The target was the DNA double-strand break repair Rad50 ATPase from Listeria seeligeri.

Target sequence: WLEEDFARICHEEQEAMAYLREVWQSSKATNFGHYLEDVHEQEKASWRKQFQAKEEEIQTKLASCQKTMHQLENQQRSIRKELIQ

Starting binder: SGDEEARRERRAQLEWRLFLLKRLKGTYESILNFTLENKAIAERAQALGIEPPPSMGLPTLDEADKIIANMRERIRAVNAEIAETIRQLEEVDA

Folding the sequences together gives this model.
């Protein structure tokens, strides 16, 4: 759902900038559109890095939880094996 | 606590959407204000009987009016989405 909203908003921004260029056909309008695109690309790159960092954090936490669960399961099996013997 | 986790995720989704919508509105307002500024220069030149140099790249008044109307409509639509997103956030918090 994060990606869908992001893609839709990016599309709407591009549509608005295209309309500006289509109607006001001058280098001034085109340069302003490029300025806005440059600003937004820097922001998008920052957001992509933040999303990647958050996803990596979640995966690390999941991997740590799985490792702890396996360790506890192994300890439980060892205790049961010793009780049977 | 599964209901509370679902509520937290819904809130985060709505807050992300609201953030994006406000950024989109900011883009529309930037285009609107840029166009209004250049229209004002063109209007002053016309009122003074001055032909501005083509290198200024000013819009015609018709071009400016079309862009202004389009951006105001886009702002109206995004404001409606912002208001709906805020209403949905209030429901999550209720």
């Amino acid at each position: 759902w994060l990606e869908e909203d992001f893609a839709r908003i990016c599309h709407e921004e591009q549509e608005a900038m295209a309309y500006l260029r289509e109607v006001w056909q001058s280098s001034k309008a085109t340069n302003f559109g490029h300025y806005l695109e440059d600003v937004h690309e820097q922001e998008k790159a920052s957001w992509r890095k933040q999303f990647q960092a958050k996803e990596e954090e979640i995966q690390t936490k999941l991997a740590s939880c799985q490792k702890t669960m396996h360790q506890l399961e192994n300890q439980q099996r060892s205790i049961r094996k010793e009780l049977i013997q | 606590s599964g209901d509370e986790e679902a509520r937290r995720e819904r809130r985060a989704q709505l807050e992300w959407r609201l953030f994006l919508l406000k950024r989109l509105k900011g883009t529309y307002e930037s285009i609107l204000n840029f166009t209004l500024e250049n229209k004002a220069i063109a209007e002053r030149a016309q009122a003074l009987g001055i032909e501005p140099p083509p290198s200024m790249g000013l819009p015609t008044l018709d071009e400016a009016d079309k862009i202004i109307a389009n951006m105001r409509e886009r702002i109206r639509a995004v404001n409606a989405e912002i208001a709906e997103t805020i209403r949905q956030l209030e429901e999550v918090d209720a």

All structures and binding effects here were predicted by computation, and none is an experimental finding.

The first round made Leu21Tyr+Pro59Tyr in the binder. Leu21, in helix 1, had grazed target Arg8 and Ile9, while loop residue Pro59 rested on target Trp24. Against the parent sequence, here the starting binder, predicted binding was far worse. No reliable pose emerged, so crowding by either tyrosine was only a guess.

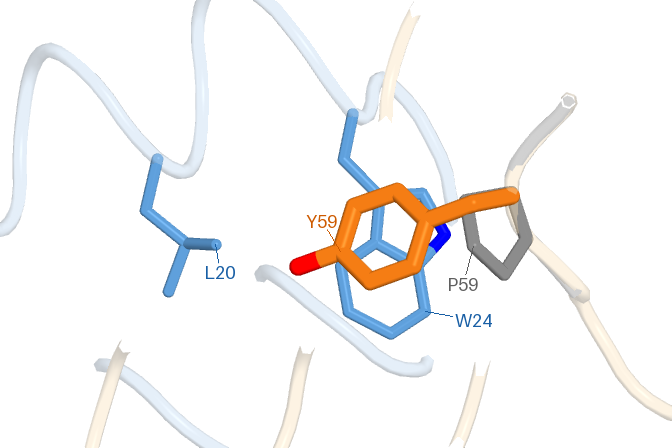
Pro59Tyr overlaid on the parent's pose near target Leu20 and Trp24, with the old side chain gray, the new one orange and target residues blue. The close-ups each come from a single predicted structure, whose polar contacts are dashed; the description keeps to bonds found in a majority of the models.

Round two tried Arg74Met+Glu81Leu in helix 2, where Arg74 had touched target Ala16 and Glu81 had formed a salt bridge with target Arg8. What the pair produced was essentially unaltered predicted binding. Neither new side chain held a steady contact, suggesting that the original interactions contributed little.

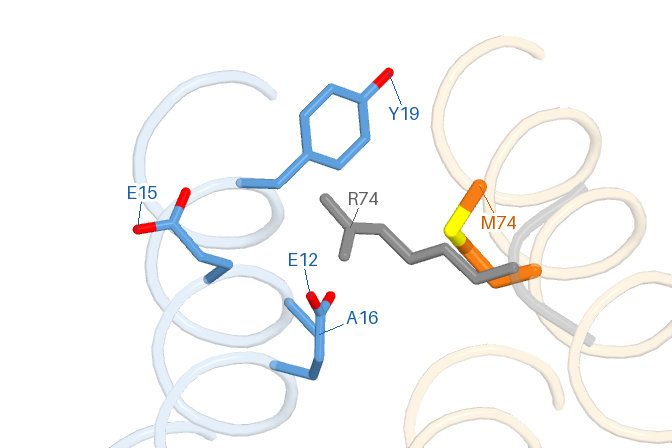
Arg74Met beside target Glu12, Glu15, Ala16 and Tyr19.

Round three introduced Leu20Met+Ile67Phe. In helix 1, Leu20 had nestled among target Asp5, Phe6, Ile9 and Trp47; in helix 2, Ile67 had met target Leu20, Val23 and Trp24. The mutant was expected to bind far less avidly than the parent sequence and could not be placed confidently. Both replacements stayed hydrophobic, so shape probably mattered at one or both sites.

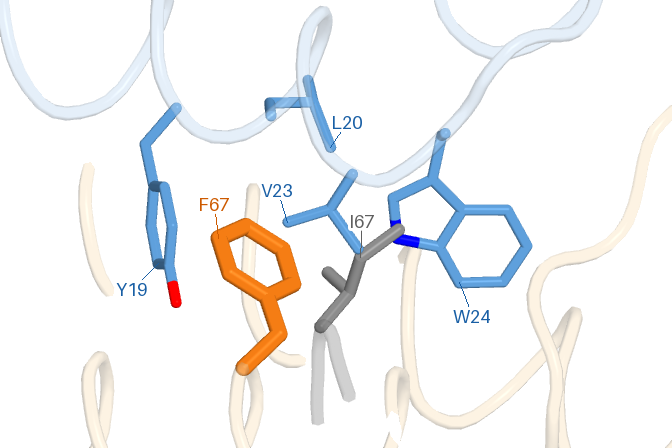
Ile67Phe with target Tyr19, Leu20, Val23 and Trp24.

Round four combined Arg23Asn+Phe34Leu+Pro59Ser+Ile67Trp. In helix 1, Arg23 had paired with target Glu43 and leaned on Trp47, while Phe34 met target Trp24, Lys28 and Phe32. Binder Pro59 and Ile67 shared that same Trp24. Modelled binding was looser than the parent's, and the pose changed. Leu34 touched target Val23 and Trp24, Trp67 met target Tyr19, and Asn23 and Ser59 made little or no contact. Disturbing the cluster around target Trp24 may have prompted the shift.

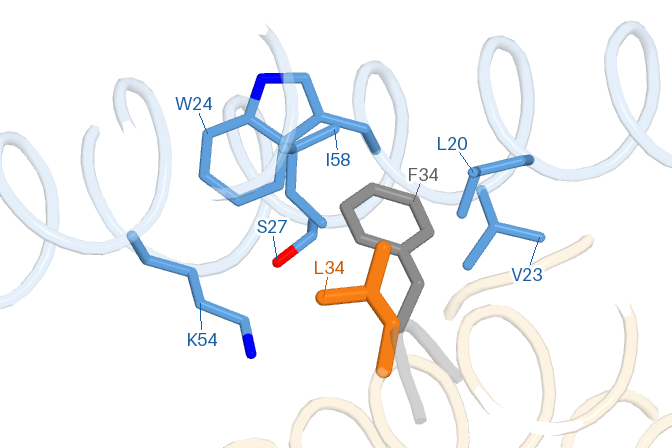
Phe34Leu, with the old binder overlaid on the new pose, and target Leu20, Val23, Trp24, Ser27, Lys54 and Ile58.

Round five tested Glu9Met+Arg23Lys+Phe34Trp+Leu58Met. Alongside the Arg23 and Phe34 contacts just described, Glu9 in helix 1 had hydrogen-bonded to target Trp1, and loop residue Leu58 had brushed target Trp24 and Lys28. Affinity was estimated to be close to that of the parent sequence. Met9 lay against target Trp1, Lys23 kept target Trp47 without the salt bridge, and Trp34 retained phenylalanine's partners while adding target Ala29. That site apparently accommodated a larger aromatic ring.

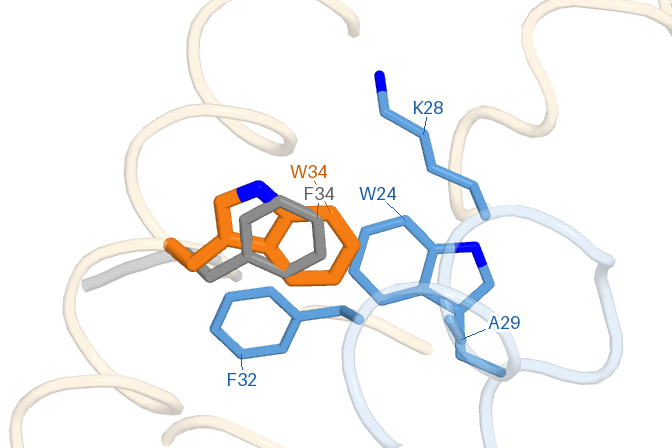
Phe34Trp, with the old binder overlaid on the new pose, and target Trp24, Lys28, Ala29 and Phe32.

Round six made Arg17His+Arg23Tyr+Thr27Leu+Pro59Leu. The helix 1 arginines had paired with target Asp5 and Glu43, respectively, Thr27 had hydrogen-bonded to target Glu13 and His40, and Pro59 had touched target Trp24. Set against the parent sequence, the variant was predicted to bind more weakly. His17 hydrogen-bonded to target Asp5 and Tyr23 to target Glu13 and His40, while both leucines offered only packing. Losing the salt bridges, or placing a nonpolar group against target Glu13, may have hurt. Binder Trp16 also lost its bond to the target Leu2 backbone.

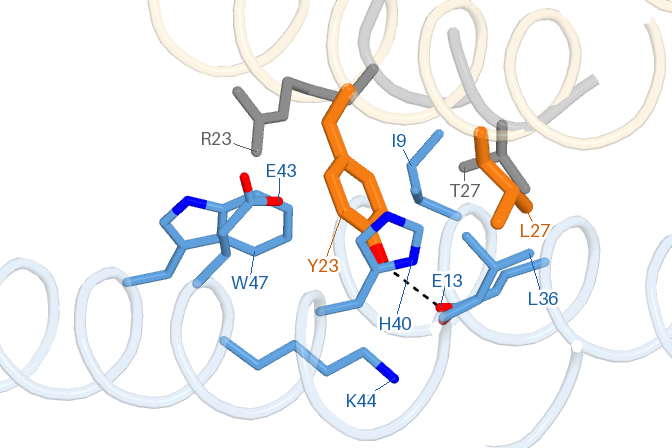
Arg23Tyr+Thr27Leu among target Ile9, Glu13, Leu36, His40, Glu43, Lys44 and Trp47.

Round seven tried Gln13Arg+Thr85Ile. Gln13 in helix 1 had rested on target Trp1; Thr85 in helix 2 had no lasting partner. Compared with the parent sequence, predicted binding was about equivalent. Arg13 added a salt bridge to target Asp5, but binder Glu9 lost its bond to target Trp1, perhaps offsetting the gain.

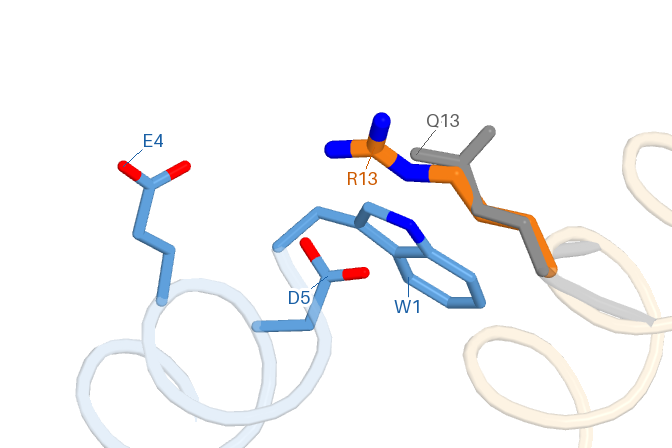
Gln13Arg near target Trp1, Glu4 and Asp5.

Round eight placed Trp16Met+Ile31Met in helix 1. Trp16 had contacted target Trp1, Leu2, Phe6 and Phe51, and Ile31 had contacted target Ala16, Leu20 and Leu36. These replacements produced little change in computed binding. Met16 kept only target Leu2, whereas Met31 additionally reached target Met17 and Phe32, so gain and loss may have balanced. The starting binder remained the parent sequence.

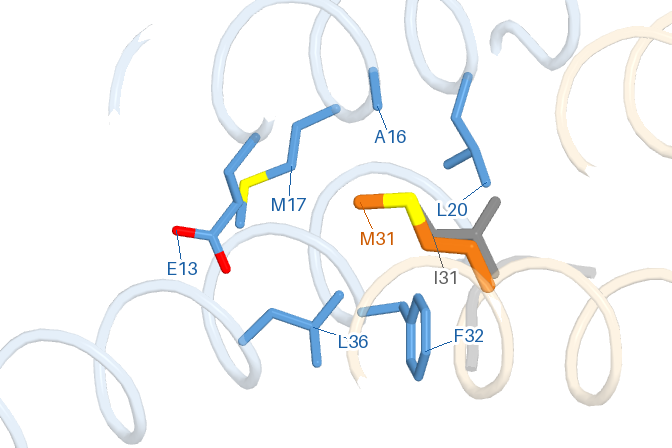
Ile31Met among target Glu13, Ala16, Met17, Leu20, Phe32 and Leu36.

Round nine introduced Arg8Glu+Gly57Glu. Arg8, early in helix 1, had lacked a steady contact, while the loop backbone at Gly57 had hydrogen-bonded to target Trp24 and Ser26. The mutant was expected to bind more avidly and became the parent sequence. Glu8 reached target Ile58. Glu57 kept the bond to target Trp24, lay against target Ser26 and Lys28, and hydrogen-bonded to the latter's backbone. Binder Glu15 also paired with target Lys54. Added negative charge plausibly suited these lysine-bearing surfaces, although neither replacement was tested alone.

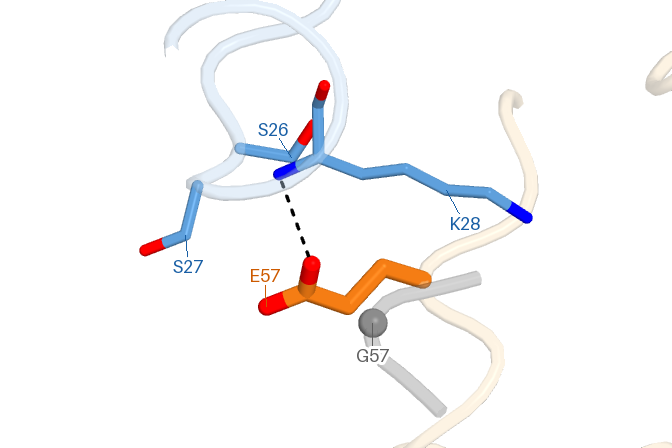
Gly57Glu beside target Ser26, Ser27 and Lys28.

Round ten combined Trp16Phe+Phe19Tyr+Ser30Ile+Pro59Tyr. Trp16 had occupied the patch around target Phe6 and Phe51, while Phe19, Ser30 and Pro59 had touched target Trp47, Leu36 and Trp24, respectively. Modelled binding was far looser than the parent's, with no dependable pose. Pro59Tyr had now appeared in two large losses, making it a suspect without isolating it.

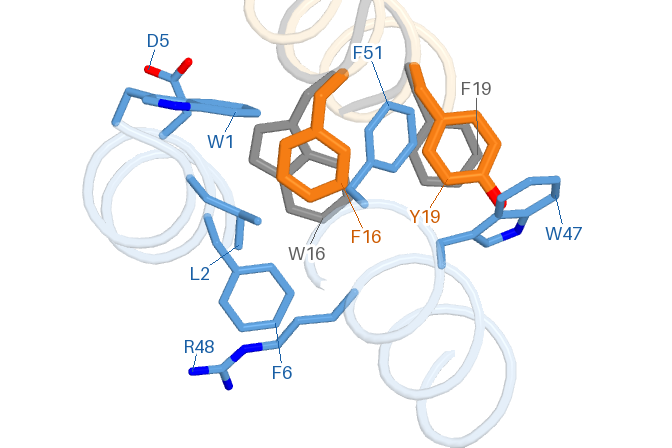
Trp16Phe+Phe19Tyr overlaid on the parent's pose near target Trp1, Leu2, Phe6, Trp47 and Phe51.

Round eleven tested Glu5Asn+Ala6Trp+Glu63Tyr+Asn70Trp. In helix 1, Glu5 had touched target Lys61 and Leu62, and Ala6 had no regular partner; in helix 2, Glu63 and Asn70 had met target Val23 and Tyr19, respectively. Affinity was estimated to be far lower than the parent's. Tyr63 kept its partner and Trp70 spread across target Glu15, Ala16 and Tyr19, but Asn5 and Trp6 held nothing, and the salt bridge to target Lys54 disappeared. Loosening the start of helix 1 may have outweighed the added packing.

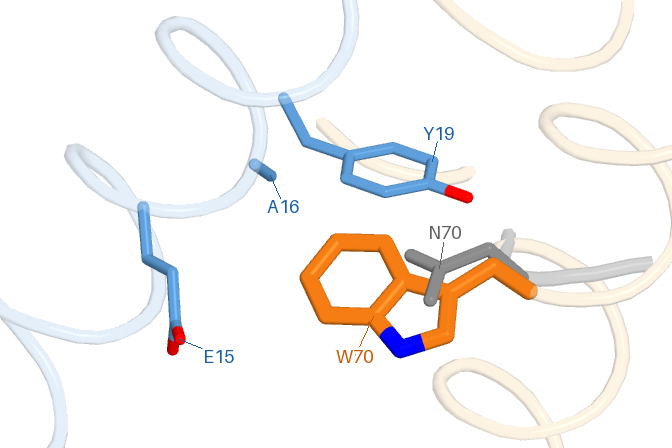
Asn70Trp with target Glu15, Ala16 and Tyr19.

Round twelve made Glu9Ile+Glu15Tyr+Phe19Glu+Phe34Met. Glu9 had hydrogen-bonded to target Gln59 near the like-charged Glu55, binder Glu15 had paired with target Lys54, and the phenylalanines had covered target Trp47 and the Trp24 patch. Variant versus parent, the variant was predicted to bind more weakly. Ile9 found target Ile58 and Leu62, and Met34 met target Leu20, Trp24 and Phe32, but Tyr15 disengaged and Glu19 scarcely reached target Trp47. A carboxylate was probably a poor partner for that aromatic face.

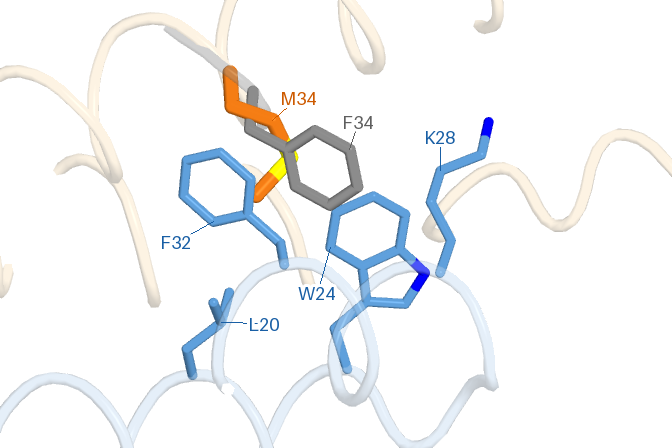
Phe34Met among target Leu20, Trp24, Lys28 and Phe32.

Round thirteen tried Glu5Leu+Ala6Leu+Gln13Arg+Arg23Gln. Glu5 had lain against target Lys61 and Leu62, Ala6 had been unengaged, Gln13 had touched target Trp1, and Arg23 had bonded to target His40 and Glu43. Against the parent sequence, predicted binding was better, and all four replacements were carried forward. Leu5 and Arg13 kept their predecessors' partners, Leu6 grazed target Leu62, and Gln23 hydrogen-bonded to target Glu43. Binder Glu8 took over the salt bridge to target Lys54. Leucine plausibly suited target Leu62 better than glutamate had, though the credit could not be divided.

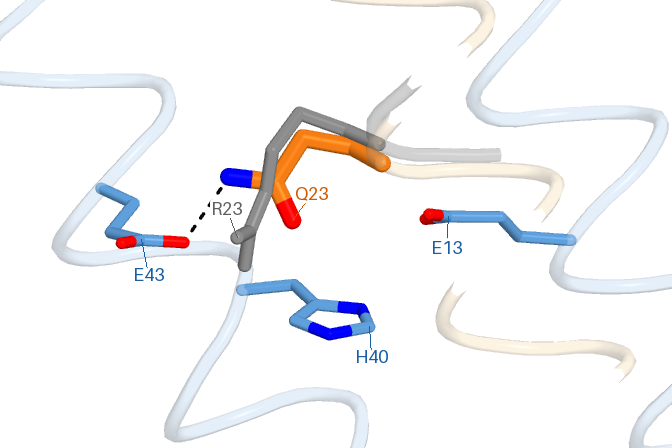
Arg23Gln near target Glu13, His40 and Glu43.

Round fourteen introduced Gly2Trp+Ser30Asn+Thr35Trp+Glu57Asn. Along helix 1, Gly2 had skimmed target Leu62, Ser30 had met target Phe32 and Leu36, and Thr35 had brushed target Leu20 and Trp24. Glu57 had engaged target Trp24, Ser26 and Lys28. The mutant was expected to bind far less avidly than the parent sequence. Without a trustworthy pose, contacts could not explain why, though the tryptophans may have lacked room.

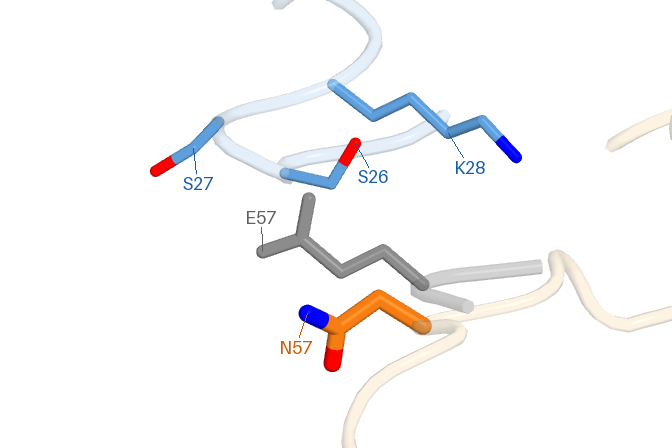
Glu57Asn overlaid on the parent's pose beside target Ser26, Ser27 and Lys28.

Round fifteen placed Gly26Ser+Tyr28Lys in helix 1, where Gly26 had lightly touched target His40 and Tyr28 had rested on target Ala16. Modelled binding was on par with the parent sequence, which was retained. Both contacts persisted, suggesting that lysine's hydrocarbon stem could stand in for the ring.

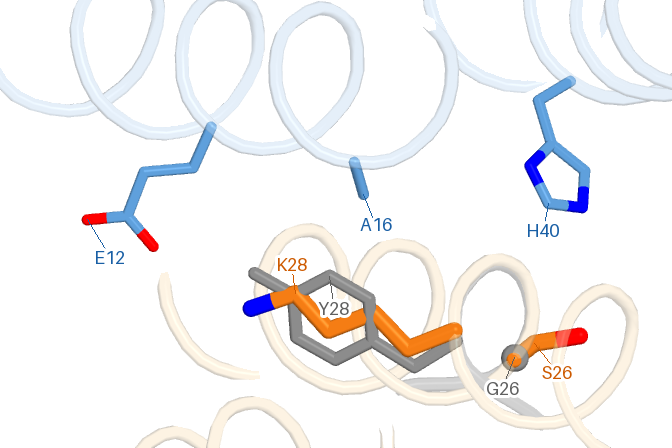
Gly26Ser+Tyr28Lys near target Glu12, Ala16 and His40.

Round sixteen combined Glu8Arg+Gln23Arg+Glu57Gly+Ile67Val, restoring three starting residues. Glu8 had engaged target Lys54 and Ile58, Gln23 had bonded to target Glu43, and Glu57 and Ile67 had held the region around target Trp24. Affinity was estimated to be lower than the parent's. Arg23 regained its salt bridge, but Arg8 approached positively charged target Lys61, Gly57 lost target Lys28, and Val67 fell short of target Trp24. Repulsion and reduced packing were plausible causes, consistent with round nine.

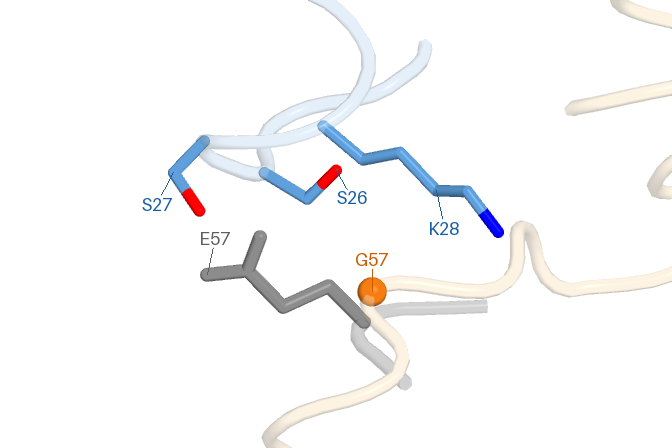
Glu57Gly beside target Ser26, Ser27 and Lys28.

The best design came from round thirteen. It carried Glu5Leu+Ala6Leu+Arg8Glu+Gln13Arg+Arg23Gln+Gly57Glu and was predicted to bind far better than the starting binder.

Final sequence: SGDELLREERRARLEWRLFLLKQLKGTYESILNFTLENKAIAERAQALGIEPPPSMELPTLDEADKIIANMRERIRAVNAEIAETIRQLEEVDA

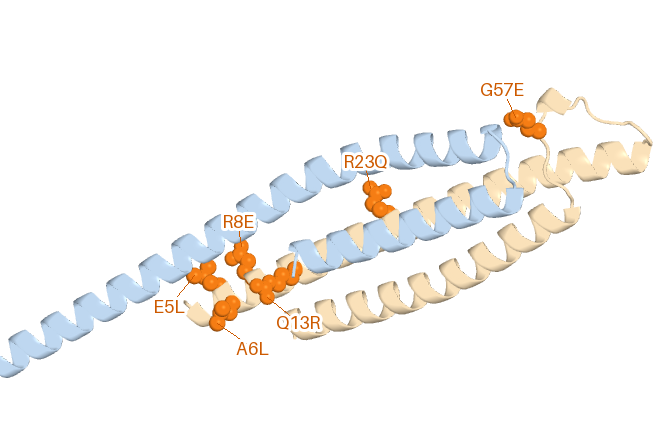
The final complex, with the target pale blue, the binder pale orange and side chains differing from the start as orange spheres.

The predictions favored a binder that covered two hydrophobic patches. Binder Trp16, Phe19 and Leu20 served the patch around target Phe6 and Trp47, while Ile31, an aromatic residue at 34, Pro59 and Ile67 served that around target Leu20 and Trp24. Polar partners accompanied them: Arg17 for target Asp5, Gln23 for target Glu43, and Thr27 for target Glu13 and His40. Predicted gains came with leucines near target Leu62 and glutamates at binder positions 8 and 57, near target lysines.

Because replacements always came in groups, single-position lessons remained inferences. Binder positions 28, 74 and 81 seemed tolerant, and methionines at 16 and 31 were accepted together. The predictions favored avoiding positive charge at 8, an acid at 19, tyrosine at 59, reshaping of Ile67, and tryptophans in place of small residues at the interface's edge.